Researcher: The target is DNA-directed RNA polymerase I subunit RPA43 from Albugo: MLLANYREIENGLDKMVAASSPFVSIKVRHSLSLSPCHLSDPLEGIKQELDESVMQYNETLKGVILCFDSVRLIEPHGHIISDSPYVHCKIIANALVFQPRQGMLLKAQINKIGSNHIGMLFVGVFNGSVAASELPEGFVYNYHKESWIGNDGDIINVDDIVTVKIQRVRVAGGMISIEASMKVDQKEQQSSKRTKSAFVKKRRKDIVDEEPQMEMVPATKKKKSKQRKQHKS

The starting nanobody, numbered sequentially along its chain, is: QVQLQESGGGLVQAGGSLRLSCAASGITIIFNIMAWYRQTPGKQRERIAIIAPDGFTSYVDSVKGRFTISRDDAKNTMYLQMNSLIPEDTAVYYCNLLNLRSSSYKNFWGRGTQVTVSS

Predicted starting complex, target first:
């Protein structure tokens, strides 16, 4: 695949910011072959070839490529190798890459409540999960309410935004899935508490009005409840 | 329905500043990657700045140090602060929300706002 030909050339200042972020901008050198139909506009053909690697896990870049920018030819002209009708080009581009790694703290939105795990989305698209054993201490699954209920009545609901710690990133077929924990150590817990307290207070007020009866959630409350039941199935 | 609406464009003298806003409706931006593009007549639309959900940003070289992308998730709004403007910055500026969903990879676009930098 074209993804295997990527080479990292330079990590700019964005890489220093990405040390605490799963997002990184990486300058890449890439070799590709253009079909004859792109010879009149090679840069457009190059962009189309790069688009085929978008939303694909890349082993060289160790993440999912989200998009490219600043695409340009390293040499003004491509060259033809032997009898091939294709033009071989070398390009440089900036790739935005999603690189979740073990130990990172990331925000996710819960989309499934199961008795064995809680499902969630990272960046709105990447599947993730927290096993029941990795929920915060004090949460017990209530089969009648089909929800996880904490010591003081705290409830984990669909659409809640939580900060989780990445335990493992799995790659299969160019797709990633993220295994995470809601158990954090004391230092991470203070950082997570500040973010989580803001969401939890608003979420709890909306929920405590009535059992899962948030304004948007009550309009979709039966949907969230059915989603929790669907997640059990 | 997803809608993106830009505002804040206009005429400004070289060296001046403008702040563009992009208000989103029909979708929350909190987990989405958003970007600013610009287009001059007869040229392809180019992405000049991008911002990730956690605040990570990246810029093309021609605007680094002069432009700052930001987001306010509570207001569901993205911004572009443009300083030290030059005539080459004259373009229609578009708000973009990068749609990463598996069955529909289409980007969402605003209608655009004109920025004109006079010498």
């Amino acid at each position: 695949m074209l993804l295997a030909n990527y080479r990292e050339i330079e990590n700019g200042l964005d890489k220093m910011v990405a040390a605490s972020s799963p997002f990184v901008s990486i300058k890449v050198r890439h070799s590709l072959s253009l079909s004859p139909c792109h010879l009149s506009d090679p840069l457009e053909g190059i962009k189309q070839e790069l688009d085929e690697s978008v939303m694909q896990y890349n082993e060289t870049l160790k993440g999912v490529i989200l998009c490219f920018d600043s695409v340009r030819l390293i040499e003004p002209h491509g060259h033809i190798i032997s009898d091939s009708p294709y033009v071989h080009c070398k390009i440089i581009a900036n790739a935005l890459v999603f690189q979740p790694r073990q130990g990172m703290l990331l925000k996710a939105q819960i989309n499934k409540i199961g008795s064995n795990h809680i499902g969630m989305l990272f960046v709105g698209v990447f599947n993730g999960s927290v096993a029941a054993s990795e929920l915060p201490e004090g949460f017990v699954y209530n089969y009648h309410k089909e929800s996880w209920i904490g010591n003081d009545g705290d409830i984990i609901n669909v659409d809640d935004i939580v900060t989780v710690k990445i335990q493992r990133v799995r790659v299969a077929g160019g797709m990633i899935s993220i295994e995470a924990s809601m158990k954090v150590d004391q230092k991470e817990q203070q950082s997570s508490k500040r973010t989580k307290s803001a969401f939890v207070k608003k979420r709890r007020k909306d929920i405590v009005d009535e059992e899962p009866q948030m304004e948007m959630v009550p309009a979709t409350k039966k949907k969230k409840s059915k989603q929790r039941k669907q997640h059990k199935s | 329905q997803v809608q993106l609406q830009e505002s804040g464009g206009g005429l400004v003298q070289a060296g001046g500043s403008l702040r563009l806003s992009c208000a989103a409706s029909g979708i929350t931006i909190i987990f989405n990657i958003m970007a600013w593009y610009r287009q001059t007549p007869g040229k392809q639309r180019e992405r000049i700045a991008i911002i990730a959900p956690d605040g990570f940003t990246s810029y093309v070289d021609s605007v680094k140090g002069r432009f700052t992308i930001s987001r306010d998730d509570a207001k569901n709004t993205m911004y572009l602060q443009m300083n030290s403007l030059i005539p080459e910055d004259t373009a229609v500026y578009y708000c973009n929300l990068l749609n990463l969903r598996s069955s529909s990879y289409k980007n969402f676009w605003g209608r655009g706002t004109q920025v004109t930098v006079s010498s």

Modeller: Every structure and binding effect here is a prediction, not a measurement.

Researcher: How does F31N, in CDR1, alter the way the binder recognises the target?

Modeller: Predicted recognition worsens sharply. The binder's Phe31 lies against the target's Lys107, Ala108, Gln109, Val123 and Ile161. Small, polar asparagine holds none of these, probably because it cannot cover that much greasy surface. The binder shifts, and its Phe56 also loses target Val24 and Ser25.

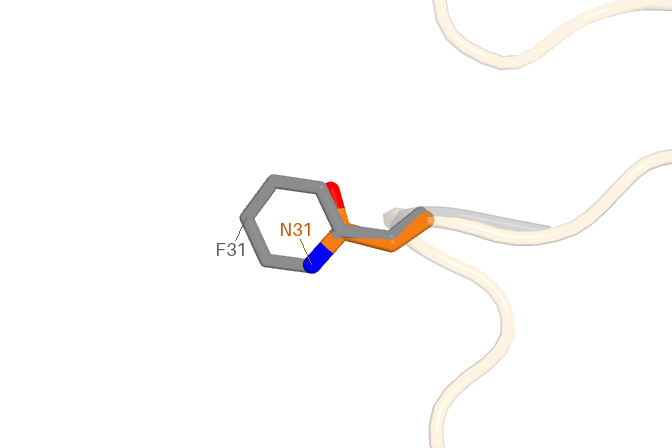
F31N, with the old side chain gray and the new orange; target residues, blue in these close-ups, are too distant to appear. Dashes in these pictures mark polar contacts in a single prediction; the description keeps to bonds found in a majority of the models.

Researcher: In what direction, if any, would F31L move binding?

Modeller: Downward, in the model. Leucine keeps most of the ring's partners but loses target Val123. Hydrophobic character alone seems insufficient here.

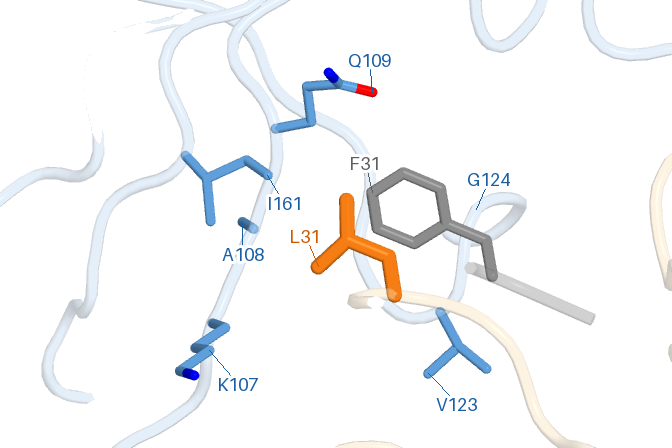
F31L with target Lys107, Ala108, Gln109, Val123 and Ile161.

Researcher: Is the F31Y mutant a weaker or stronger partner?

Modeller: Much weaker, the prediction says. Tyrosine only grazes target Val123 and Gly124, and the binder docks differently. The site may have no room or hydrogen-bond partner for the added hydroxyl.

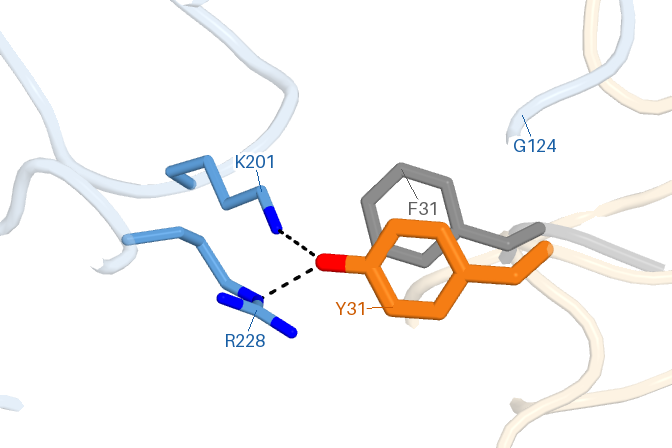
F31Y with target Gly124, Lys201 and Arg228.

Researcher: Hypothetically, would D54E in CDR2 make binding worse or better?

Modeller: Far worse, as modelled. The binder's Asp54 hydrogen-bonds to target Ser21 and rests against Phe23. Glutamate instead meets target Pro22 and Leu106 and bonds to the Lys107 backbone. The charge is the same, so the extra length probably spoils the fit.

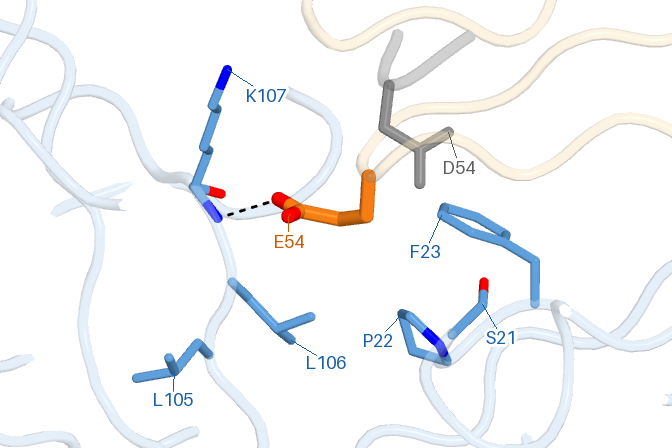
D54E with target Ser21, Pro22, Phe23, Leu106 and Lys107.

Researcher: How do I30Y and I33V together, both in CDR1, alter recognition?

Modeller: It is predicted to worsen greatly. Tyrosine retains Ile30's contact with target Ile161, while the shorter valine gives up target Leu66 and only brushes Phe23 and Leu96. Lost packing could explain it, but the two mutations cannot be separated.

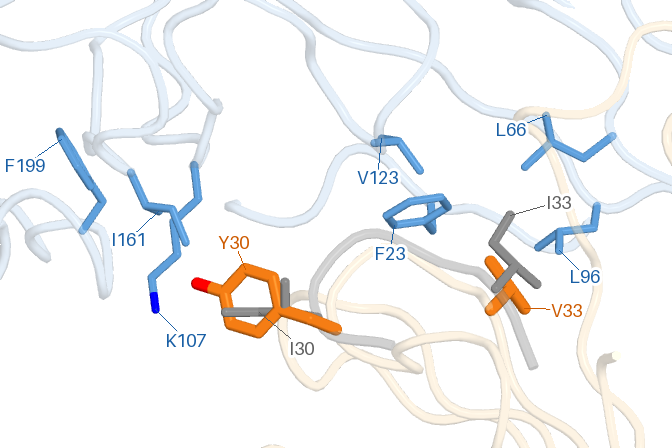
I30Y and I33V with target Phe23, Leu66, Leu96 and Ile161.

Researcher: Which way, if any, would Y105N in CDR3 move binding?

Modeller: Upward, by prediction, so this mutant becomes the incumbent. Tyr105 has no stable hold on the target, and asparagine merely skims its Val54 and Leu66. Those contacts hardly explain the gain, though shedding a bulky ring may let the binder settle differently.

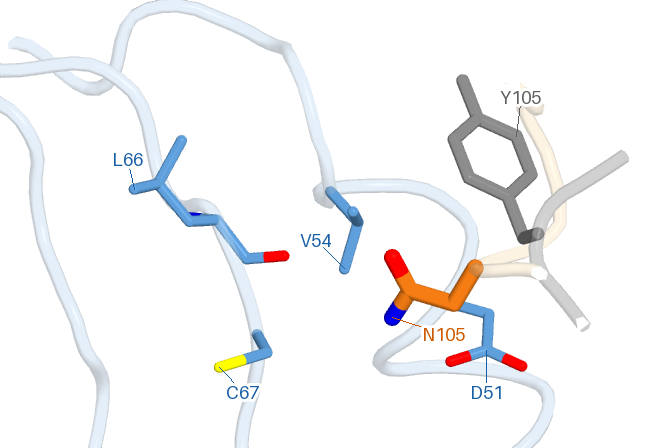
Y105N with target Asp51, Val54, Leu66 and Cys67.

Researcher: With Asn105 in place, do F56H and Y59S in CDR2 make a weaker or stronger partner?

Modeller: A much weaker one, computationally. The binder's Phe56 covers target Phe23, Val24 and Leu96, whereas the smaller, more polar histidine keeps only Phe23. Neither residue at binder position 59 makes lasting contact. That points to the lost hydrophobic cover, without isolating it.

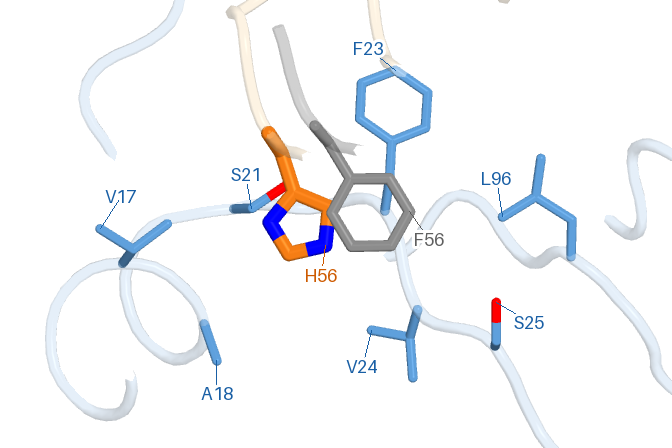
F56H with target Phe23, Val24, Ser25 and Leu96.

Researcher: Would T28S in CDR1 make binding worse or better?

Modeller: Neither is expected, and the incumbent stays. Threonine and serine both lack a steady target contact. The binder's Ile33 slips off target Leu66 at no evident cost.

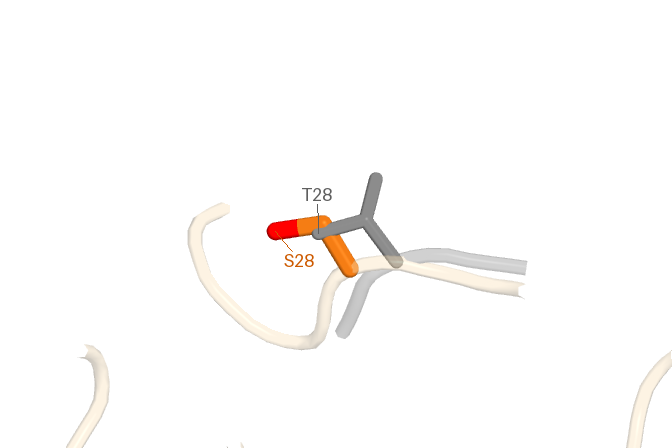
T28S, with no target residue near enough to draw.

Researcher: How does Y59E alter recognition?

Modeller: Predicted recognition is essentially unchanged, so Tyr59 stays. Neither side chain engages the target consistently, which presumably explains why even a new charge is tolerated.

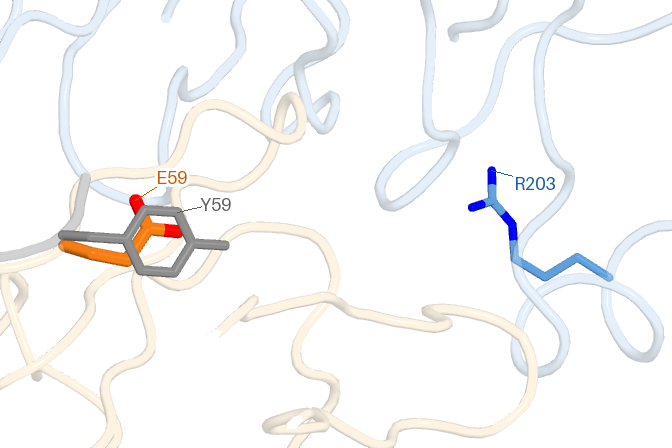
Y59E with target Arg203.

Researcher: Where would L98G in CDR3 move binding?

Modeller: Steeply downward, in the prediction. The binder's Leu98 sits against target Cys67. Glycine loses that contact and the binder adopts another pose, perhaps also because glycine loosens the base of the loop.

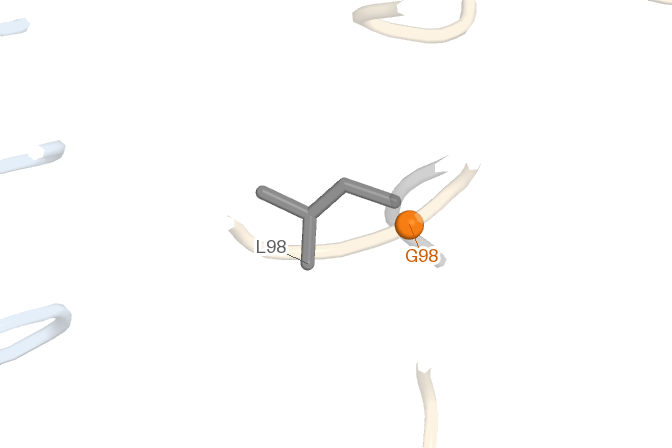
L98G, with no target residue near enough to draw.

Researcher: Is L100G, further along that loop, a weaker or stronger partner?

Modeller: Far weaker, it appears from the model. Leu100 nestles against target Met55 and Leu66. Glycine forms a backbone hydrogen bond with target Gly124, as does the binder's Phe31, but Phe31 loses target Val123. The new bonds apparently cannot replace the hydrophobic packing.

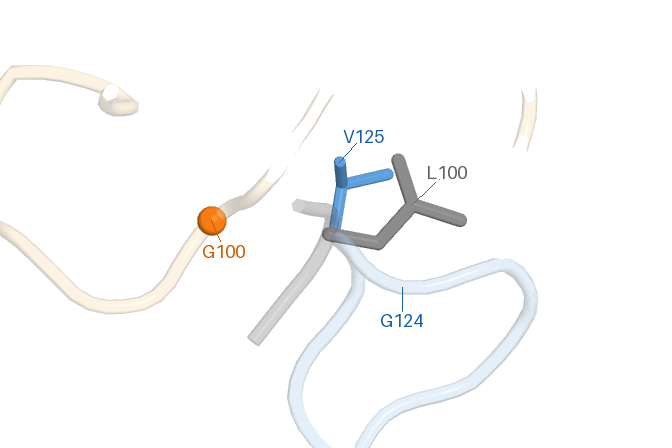
L100G with target Gly124 and Val125.

Researcher: Would L100I make binding worse or better?

Modeller: Much worse, as computed. Isoleucine keeps target Met55 but misses Leu66, which the binder's Ile33 also loses. It matches leucine in size but branches nearer the backbone, so shape seems to matter.

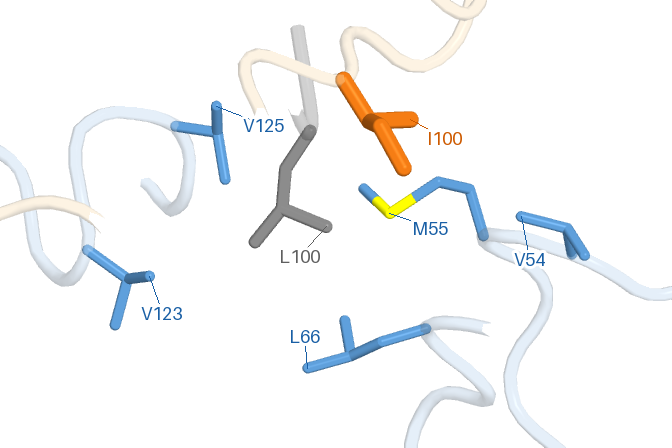
L100I with target Met55, Leu66 and Val125.

Researcher: How do S58D in CDR2 and S102P in CDR3 alter recognition?

Modeller: Predicted recognition improves, and the incumbent takes both. Ser58 only grazes target Ser25, while aspartate presses against it and forms a hydrogen bond, as suits a carboxylate beside a hydroxyl. Binder position 102 has no stable contact before or after, though proline may stiffen the loop. Either mutation could be responsible.

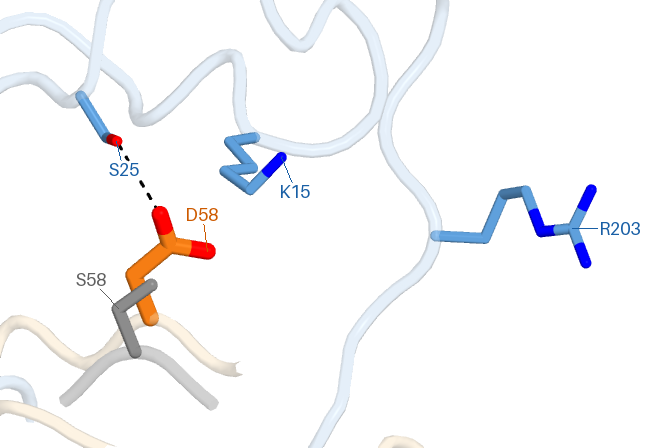
S58D with target Lys15, Ser25 and Arg203.

Researcher: From that incumbent, which way would F31L with L100T move binding?

Modeller: Far downward, the model suggests. Leu31 loses target Lys107 and Val123, though it gains a backbone bond to Gly124. Leu100 now spans target Met55, Leu66 and Val125, but the smaller, polar threonine only brushes Met55 and Val125. F31L alone was a predicted setback on the starting design, so both probably contribute.

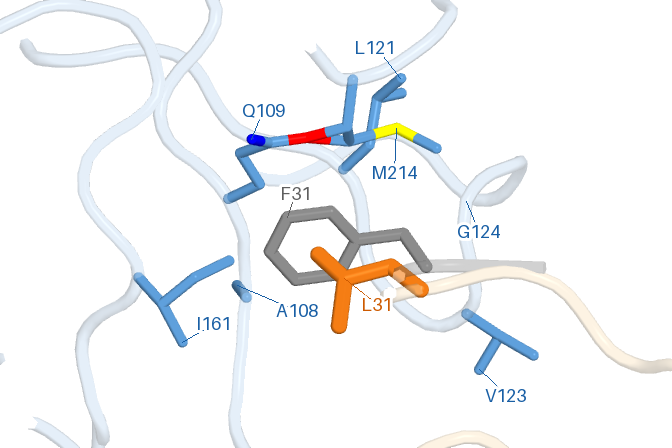
F31L with target Ala108, Gln109, Val123, Gly124 and Ile161.

Researcher: Is the F31I mutant a weaker or stronger partner?

Modeller: Weaker, by prediction. Isoleucine keeps much of the patch and bonds to target Gly124 through its backbone, but loses Val123. As the binder shifts, its Leu98 leaves target Cys67 and its Asp58 comes near target Asp69, where like charges may repel.

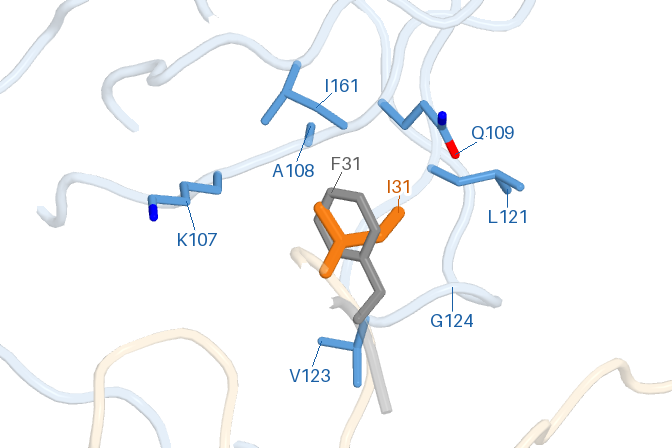
F31I with target Lys107, Ala108, Gln109, Val123, Gly124 and Ile161.

Researcher: Would F31L with I33M make binding worse or better?

Modeller: Worse, in the model. Leu31 again misses target Val123. Ile33 now touches target Phe23 and Leu96, and methionine retains only Phe23. The decline resembles that of F31L alone, so methionine's share is unclear.

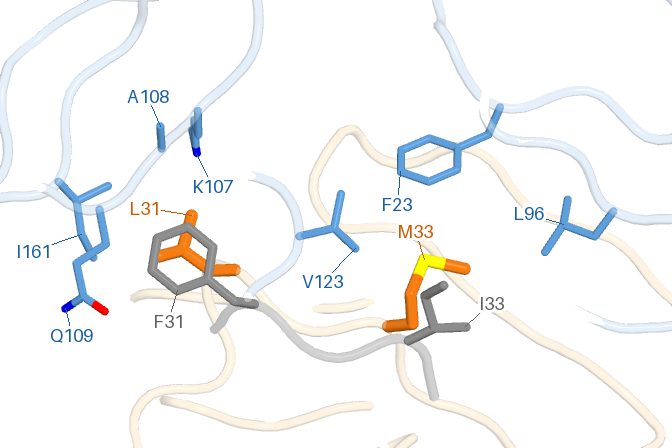
F31L and I33M with target Phe23, Leu96, Lys107, Val123 and Ile161.

Researcher: How does A52V in CDR2 alter recognition?

Modeller: Predicted recognition worsens severely. Alanine and valine both touch target Phe23, but the mutant binds in a different pose. The two extra methyl groups probably crowd a close fit.

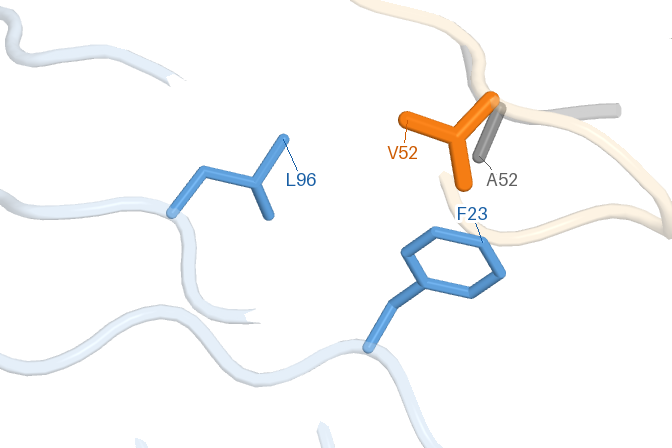
A52V with target Phe23 and Leu96.

Researcher: Which design comes out best overall?

Modeller: The one carrying Y105N, S58D and S102P, which is predicted to bind better than the start, with a confidently modelled interface: QVQLQESGGGLVQAGGSLRLSCAASGITIIFNIMAWYRQTPGKQRERIAIIAPDGFTDYVDSVKGRFTISRDDAKNTMYLQMNSLIPEDTAVYYCNLLNLRPSSNKNFWGRGTQVTVSS

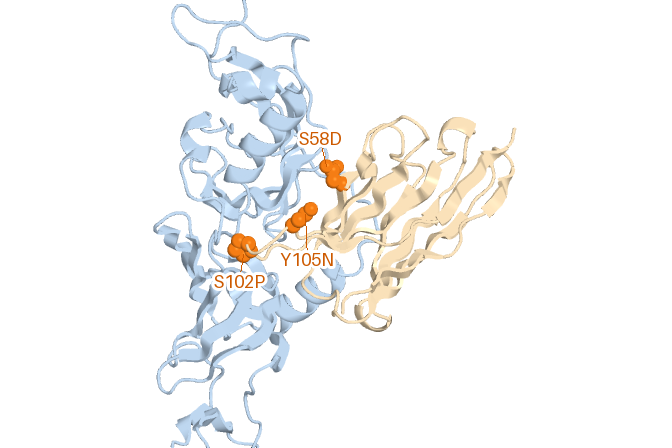
The final complex, with the target pale blue, the binder pale orange and the side chains that differ from the start as orange spheres.

Researcher: What does this target want from a binder?

Modeller: The predictions favor closely fitted hydrophobic side chains. Binder position 31 prefers phenylalanine over every alternative tried, spanning target Lys107, Ala108, Gln109, Val123 and Ile161, with binder Ile30 alongside. Around target Phe23, they favor a small Ala52 and retaining Ile33 and Phe56, which also reach target Leu96, although those two changed only in paired mutations. CDR3 needs leucine at 98 for target Cys67, and at 100 for target Met55, Leu66 and Val125.

Short acidic side chains suit the target's serines, with binder Asp54 bonding to Ser21 and Asp58 to Ser25. Framework Arg47 forms a salt bridge with target Asp69, though its importance is untested. Asparagine is favored over tyrosine at binder position 105, and positions 28 and 59 tolerate the single changes tried. The predictions argue against glycine in place of either CDR3 leucine, and against assuming that similar residues are interchangeable: F31Y, D54E, L100I and A52V each bring a large modelled loss.